The starting design is an 86-residue helical minibinder that lies against its target, COX assembly mitochondrial protein, mainly along the binder's second helix.

Target: MDSANPDDFLRHVEKDVLIPKIMREKARVLCSDKVEVFTKCCQENGILMPVKCRSENAALKECLIAHYKDPALFEECKQEYLKEREEFRKTGIPLKKRQQQKEANSI

Starting design: SAEELKERFERILARHKNKWDEILDKLIEKLEKEGGEDSKSLIERVKELQEEFKEAFDSFEEDALFWFNLFEDNEEELEEFINAFQ

Backbone model:
């Protein structure tokens, strides 16, 4: 009887490197509107951007911090990582390669 | 690389910060040459602005370096951002 699920156990590299990488990718997408607004502000203001784009910089930083402090996002990314780990264990095919195959097939 | 892009960003920020210092220093020098009581209060306002710019650049750099690590795997987006800053 395996009362502890071995798939819930995280190695240090998984917790400190691999899951945070997924979180960075998700945070970028979740905050993409704020990235676009900030980048446009920087383009329009040039050397004045640290003063003129203060609000846009703060909004982007707040969006990213909120997601990195969100335990629900970590759990979501953990579940996504565990799913990818299980699929790699079954197929031997890394996620990046499987996603390329899925997109090619969908056309 | 992401480290190379970070160093480039830091150099661009430092150049802009120094350029603003020079602009405001020259404005202060011009106001000192003109003299007068109105010039003294205006000089104090410009010095306050100069300090606010230094603080804004330092805060901006700190915030930007924080999210640079979040985009380090997306060098194309980082380079696009840095080019917009130049």
């Amino acid at each position: 009887m395996d009362s502890a699920n071995p798939d819930d156990f995280l190695r240090h590299v998984e917790k400190d490197v691999l899951i945070p990488k997924i979180m960075r990718e998700k945070a970028r997408v979740l905050c993409s509107d704020k990235v676009e607004v900030f980048t446009k502000c920087c383009q329009e203001n040039g050397i004045l951007m640290p003063v003129k784009c203060r609000s846009e910089n703060a909004a982007l930083k707040e969006c990213l911090i909120a997601h990195y402090k969100d335990p629900a996002l970590f759990e979501e990314c953990k579940q996504e990582y565990l799913k990818e780990r299980e699929e790699f264990r079954k197929t031997g095919i890394p996620l990046k390669k499987r996603q390329q195959q899925k997109e090619a097939n969908s056309i | 690389s992401a480290e190379e892009l970070k160093e480039r960003f830091e150099r661009i920020l430092a150049r802009h910060k120094n350029k603003w210092d020079e602009i405001l220093d020259k404005l202060i020098e011009k106001l000192e040459k003109e003299g007068g009581e109105d010039s003294k209060s205006l000089i104090e306002r410009v010095k306050e602005l100069q300090e606010e710019f230094k603080e804004a650049f330092d805060s901006f750099e700190e915030d930007a370096l924080f999210w640079f690590n979040l985009f380090e795997d997306n060098e194309e987006e980082l380079e696009e951002f840095i080019n917009a800053f130049q």

From that helix, Phe60 and Trp67 meet the target around Phe38 and Asn57, while Leu70 and Phe71 reach toward target Arg24 and Arg28. The first helix rests on the target's Ile47–Leu48 loop, and the third covers target Cys42 and Met49. All structures and binding outcomes here are computed predictions, not measurements. Each design is made from, and compared with, the best one so far, called the baseline.

Problem: Binder Leu70, in the second helix, rests against target Arg24, Leu64 and Tyr68. Is L70A harmful or helpful to the complex?

Solution: Neither; it is predicted to be roughly neutral, and the baseline stays. Alanine only grazes these residues, which suggests that leucine's packing here contributes little.

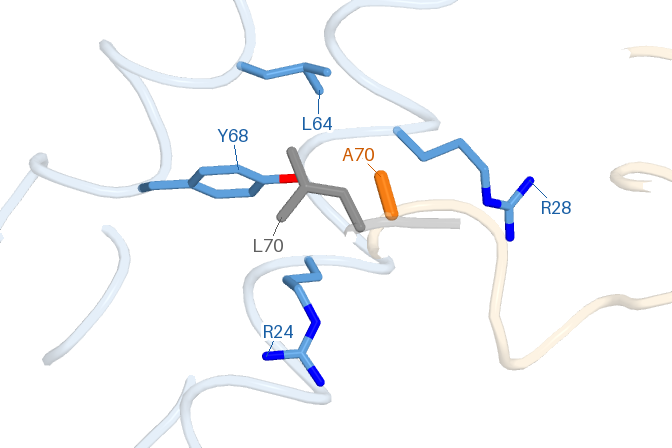
L70A beside target Arg24, Arg28, Leu64 and Tyr68, with the old side chain gray, the new one orange and the target's residues blue. These views use one predicted model apiece and draw its polar contacts as dashes; a bond that most other predictions lack is treated as absent in the text.

Problem: Binder His16, in the first helix, touches target Ile47, and binder Phe71, in the second, touches target Arg28 and Val35. Does H16N + F71H make the association less stable?

Solution: Yes, the modelled association is less stable, and the pair is dropped. The variant cannot be placed reliably on the target, so no new contacts explain the loss, and either replacement could be responsible.

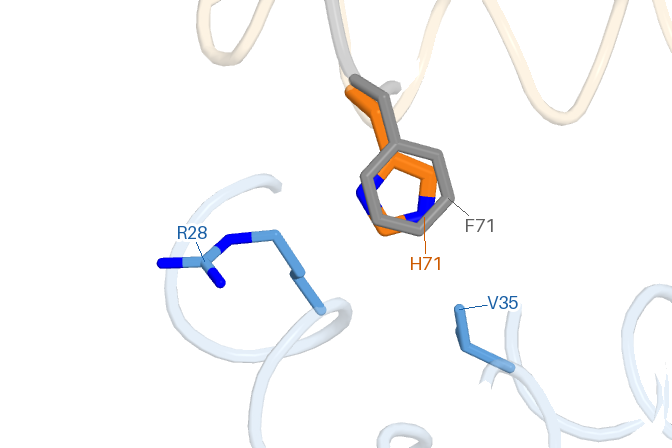
F71H near target Arg28 and Val35, with the variant laid onto the baseline's pose.

Problem: Binder Phe81, in the third helix, lies against target Phe38, Cys42 and Met49. Claim: the F81L variant binds better than the baseline. Agree or disagree?

Solution: Disagree; predicted binding is about equal, so Phe81 stays. Leucine settles against target Val35 and Thr39, while binder Phe85 picks up target Phe38 and Cys42. The neighboring ring appears to compensate for the one removed.

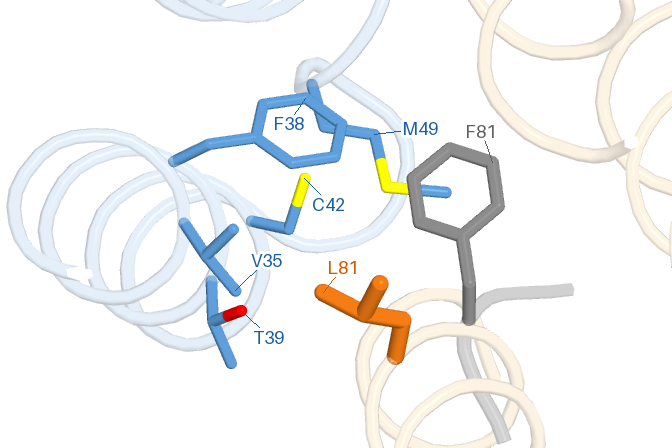
F81L among target Val35, Phe38, Thr39, Cys42 and Met49.

Problem: Binder Phe60, in the second helix, nestles among target Phe38, Met49, Pro50 and Asn57. Is F60H harmful or helpful to the complex?

Solution: Harmful, by the prediction, and it is discarded. No dependable binding arrangement emerges. A likely reason is that histidine's polar ring is costly to bury in this largely hydrophobic patch.

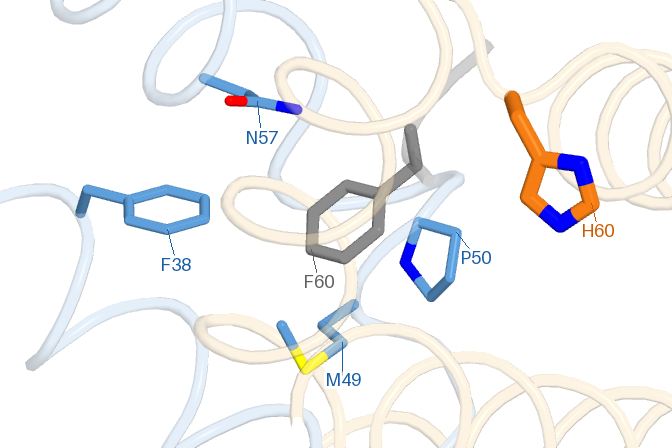
F60H near target Phe38, Met49, Pro50 and Asn57, with the variant laid onto the baseline's pose.

Problem: Binder Leu70 still contacts target Arg24, Leu64 and Tyr68. Does L70V make the association less stable?

Solution: No, computed stability is about the same, and the baseline is unchanged. Valine keeps only target Leu64. As with alanine, shortening this side chain seems to cost little.

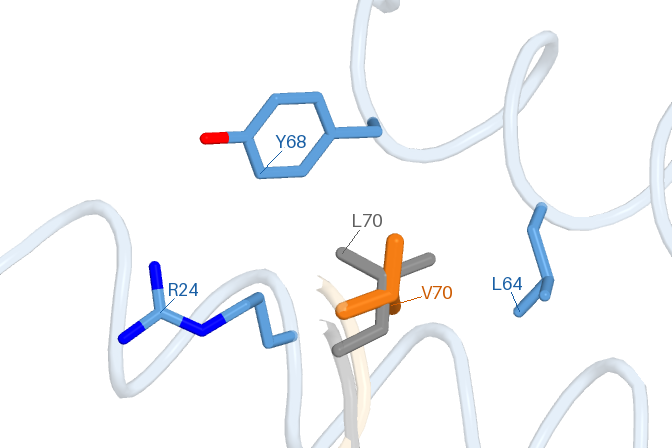
L70V beside target Arg24, Leu64 and Tyr68.

Problem: L70F puts an aromatic ring where that same leucine meets target Arg24, Leu64 and Tyr68. Claim: this variant binds better than the baseline. Agree or disagree?

Solution: Agree; it is predicted to bind better and becomes the baseline. Phe70 keeps leucine's partners, reaches target Ala27 and makes a backbone hydrogen bond to target Arg28. Binder Phe60 and Phe85 also gain target Cys42, though binder Phe81 loses target Met49. The ring probably fills space that alanine, valine and leucine all leave open. A position that tolerates trimming may still have something to gain.

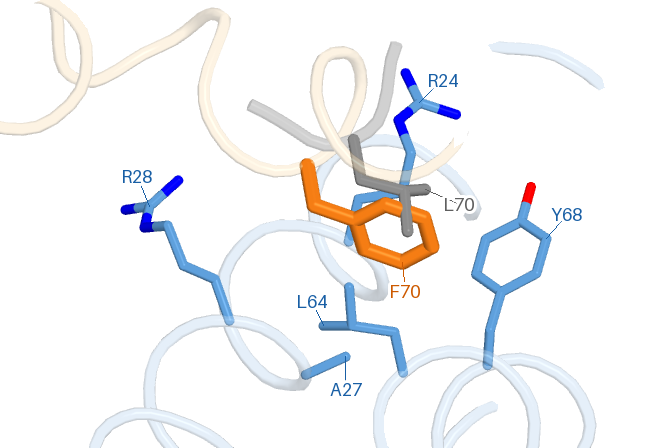
L70F among target Arg24, Ala27, Arg28, Leu64 and Tyr68.

Problem: Binder Trp67, in the second helix, presses against target Phe38, Leu60 and Leu64 and hydrogen-bonds to target Asn57. Is W67Q harmful or helpful to the complex?

Solution: Helpful, with a large predicted gain, and it joins the baseline. Glutamine gives up target Phe38, keeps both leucines, and hydrogen-bonds to the backbone as well as the side chain of target Asn57. Tryptophan's bulky double ring may fit awkwardly here, so that a slimmer residue lets the helices sit together more comfortably.

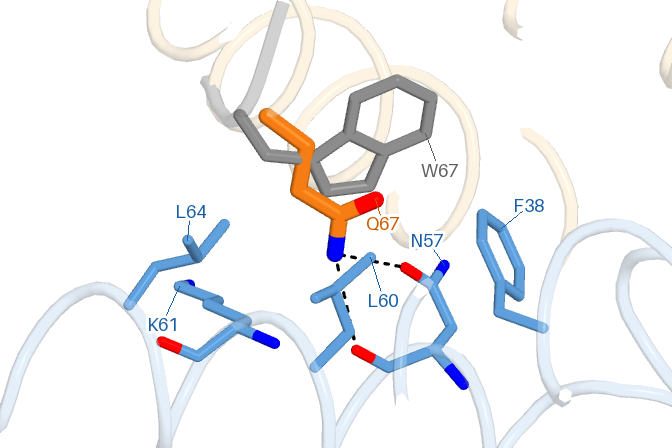
W67Q among target Phe38, Asn57, Leu60, Lys61 and Leu64.

Problem: Binder Phe60 now touches target Phe38, Cys42, Met49, Pro50 and Asn57. Does F60M make the association less stable?

Solution: No, modelled stability is about the same, and Phe60 stays. Methionine holds on to target Met49 and Pro50, while binder Ala56 gains target Pro50 and binder Asp63 gains target Asn57. Set beside the histidine result, this suggests that hydrophobicity matters more here than a ring.

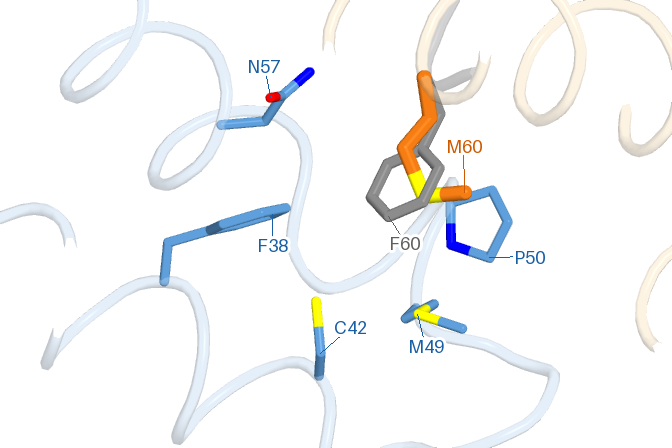
F60M among target Phe38, Cys42, Met49, Pro50 and Asn57.

Problem: Binder Lys17, in the first helix, has no lasting contact with the target. Claim: the K17R variant binds better than the baseline. Agree or disagree?

Solution: Disagree; it is predicted to be about equal and is not kept. Arginine does not engage the target either, and the charge is conserved, so the interface probably sees little difference.

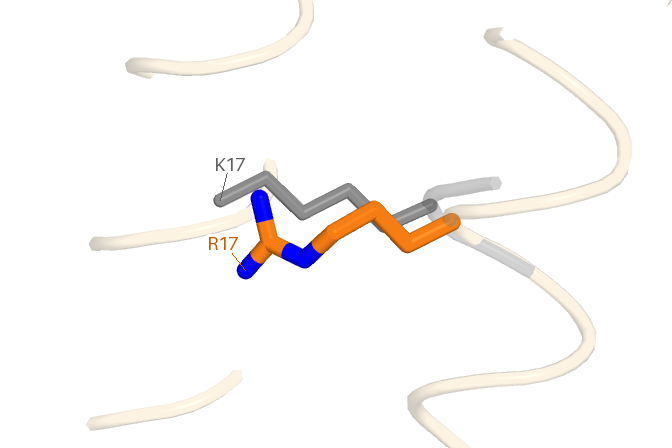
K17R, with no target residue close enough to be drawn.

Problem: Binder Trp20, in the first helix, covers target Ile47 and Leu48 and hydrogen-bonds to the Ile47 backbone. Binder Ala64, in the second, just brushes target Asn57. Is W20F + A64V harmful or helpful to the complex?

Solution: Helpful in the prediction, and both are carried forward. Phe20 keeps target Ile47 without the hydrogen bond, and Val64 reaches target Phe38. Binder Asp63 also gains a hydrogen bond to target Asn57. Extra hydrophobic packing at the center may outweigh the contacts lost at the loop, but neither replacement is tested alone.

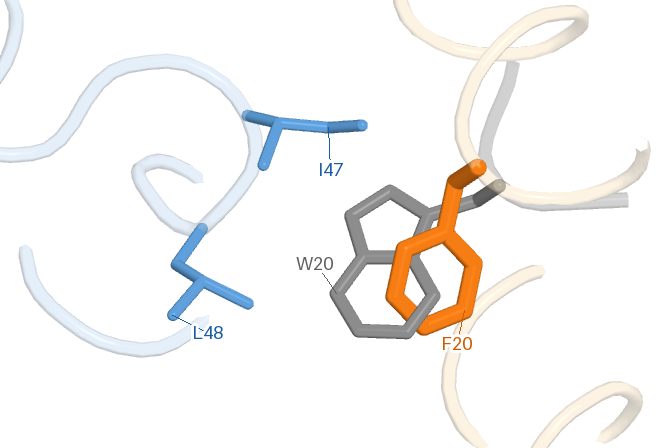
W20F beside target Ile47 and Leu48.

Problem: Binder Phe71 leans on target Arg28 and Val35. Does F71K make the association less stable?

Solution: Yes, the predicted association is far less stable, and the baseline stands. Lysine finds no lasting partner, and binder Phe70 loses its backbone hydrogen bond to target Arg28. A ring can cover both valine and the hydrocarbon stem of arginine, whereas lysine likely covers them poorly and brings a positive charge near another.

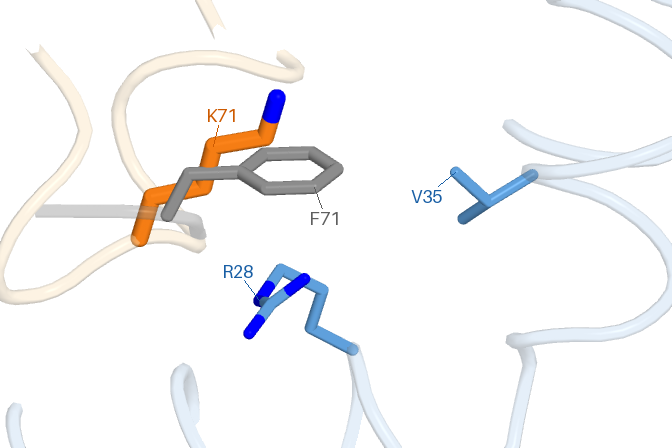
F71K beside target Arg28 and Val35.

Problem: Binder Gln67 hydrogen-bonds to target Asn57 and touches target Leu60 and Leu64. Binder Asn69, late in the same helix, makes a backbone hydrogen bond to target Arg24. Claim: Q67Y + N69P binds better than the baseline. Agree or disagree?

Solution: Agree; computed binding improves, making this the baseline. Tyr67 lies along target Asn57, Leu60, Lys61 and Leu64, hydrogen-bonding to the Asn57 side chain and the backbones of Asn57 and Lys61. Pro69 only skims target Arg24, which now forms a salt bridge with binder Glu72. A single ring may offer more packing than glutamine without tryptophan's bulk, although the gain belongs to the pair.

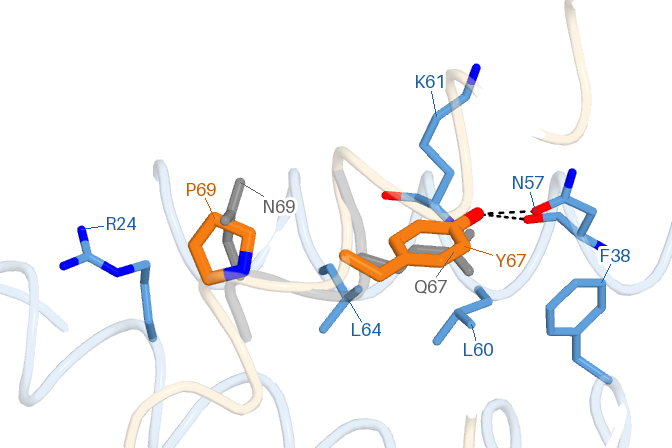
Q67Y + N69P with target Arg24, Phe38, Asn57, Leu60, Lys61 and Leu64.

Problem: In the second helix, binder Ala56 lightly contacts target Pro50, Val51 and Arg54, and binder Phe66 rests on target Ile65. Is A56W + F66P harmful or helpful to the complex?

Solution: Harmful, with a large predicted loss, and neither is kept. The binder shifts on the target. Trp56 meets target Phe38, Pro50 and Asn57, while binder Phe60 loses target Cys42, Met49 and Pro50. Pro66 makes a backbone hydrogen bond to target Arg24 in place of the old packing. Tryptophan may crowd Phe60 out, and proline may distort the helix; their effects cannot be separated.

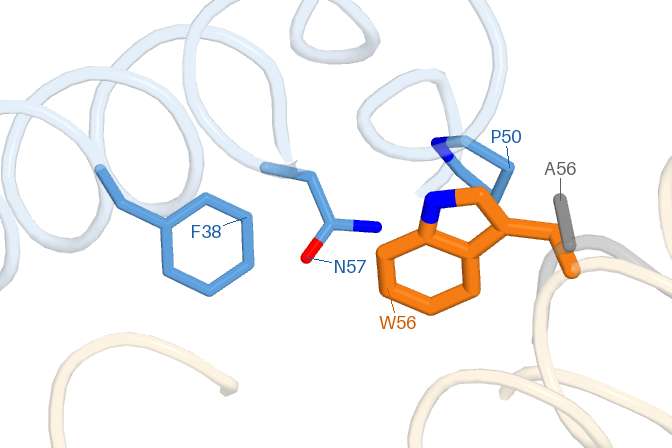
A56W near target Phe38, Pro50 and Asn57, with the old binder laid onto the new pose.

Problem: Binder Tyr67 hydrogen-bonds to target Asn57 and Lys61 and lies on target Leu60 and Leu64, while binder Pro69 grazes target Arg24. Does Y67F + P69V make the association less stable?

Solution: No, predicted stability is about the same, and the baseline remains. Phe67 loses the hydrogen bonds but keeps the packing and adds target Phe38, and Val69 rests against target Arg24. Tyrosine's hydroxyl may be dispensable, or the added packing may offset its loss.

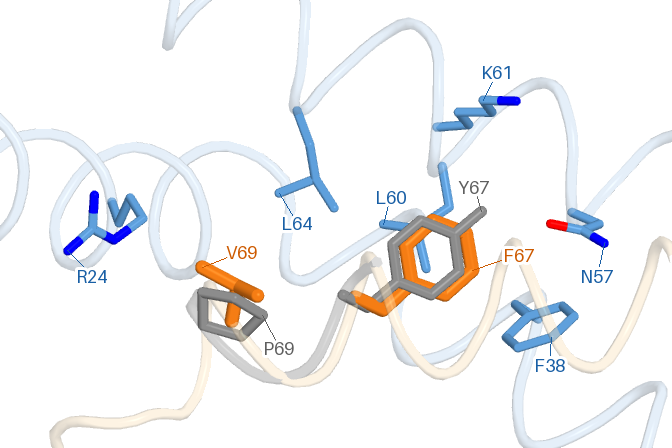
Y67F + P69V with target Arg24, Phe38, Asn57, Leu60, Lys61 and Leu64.

Problem: Binder Val64 touches target Phe38, and binder Phe71 touches target Arg28 and Val35. Claim: V64R + F71A binds better than the baseline. Agree or disagree?

Solution: Disagree; it is predicted to bind far worse and is dropped. Arg64 keeps target Phe38 and hydrogen-bonds to target Asn57, but binder Tyr67 loses its bond to that residue's backbone. Ala71 hardly reaches target Arg28. Losing the phenyl ring would fit the earlier results at position 71, though a long, charged residue at the center could also hurt.

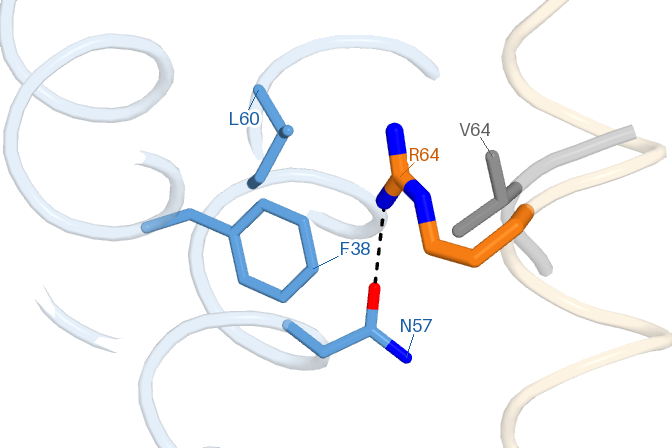
V64R beside target Phe38, Asn57 and Leu60.

Problem: Binder Phe57, in the second helix, sits against target Pro50. Is F57V harmful or helpful to the complex?

Solution: Neither; the modelled effect is roughly neutral, and Phe57 stays. Valine still reaches target Pro50, so a smaller hydrophobic side chain seems sufficient.

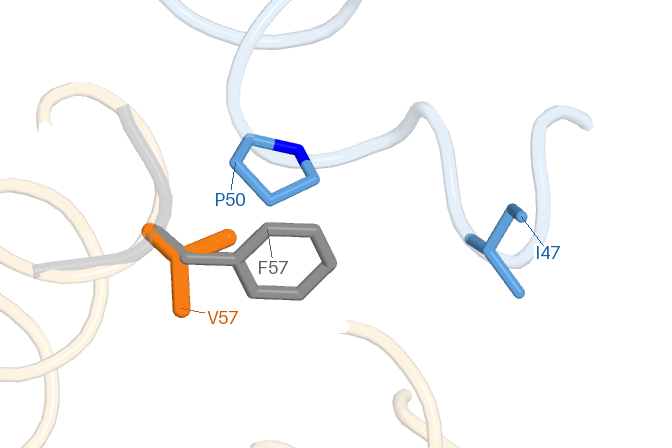
F57V near target Ile47 and Pro50.

The best design overall carries W20F + A64V + W67Y + N69P + L70F relative to the start. It is predicted to bind far better than the starting design, with a confidently modelled interface.

Final design: SAEELKERFERILARHKNKFDEILDKLIEKLEKEGGEDSKSLIERVKELQEEFKEAFDSFEEDVLFYFPFFEDNEEELEEFINAFQ

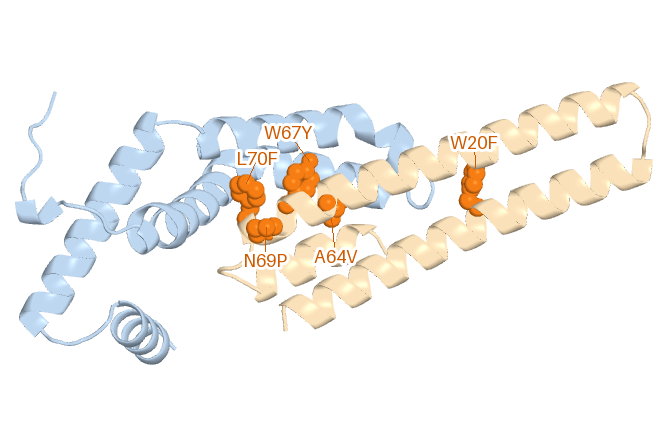
The whole final complex, with the target pale blue, the binder pale orange and the side chains that differ from the start as orange spheres.

The predictions favor a binder whose second helix presents a mostly hydrophobic face, carried by positions 60, 67, 70 and 71. Position 60 suits phenylalanine or methionine against target Met49 and Pro50. Position 67 prefers something slimmer than tryptophan beside target Asn57, Leu60 and Leu64: glutamine serves, and tyrosine or phenylalanine appears in better designs that also change position 69. Phenylalanine does best at 70, where it reaches target Ala27, and at 71, over target Arg28 and Val35. Binder Phe20 and Val64 help as a pair, while positions 57 and 81 accept smaller hydrophobic residues. The predictions argue against histidine at 60, against giving up Phe71, as the lysine result shows most directly, and against combining tryptophan at 56 with proline at 66.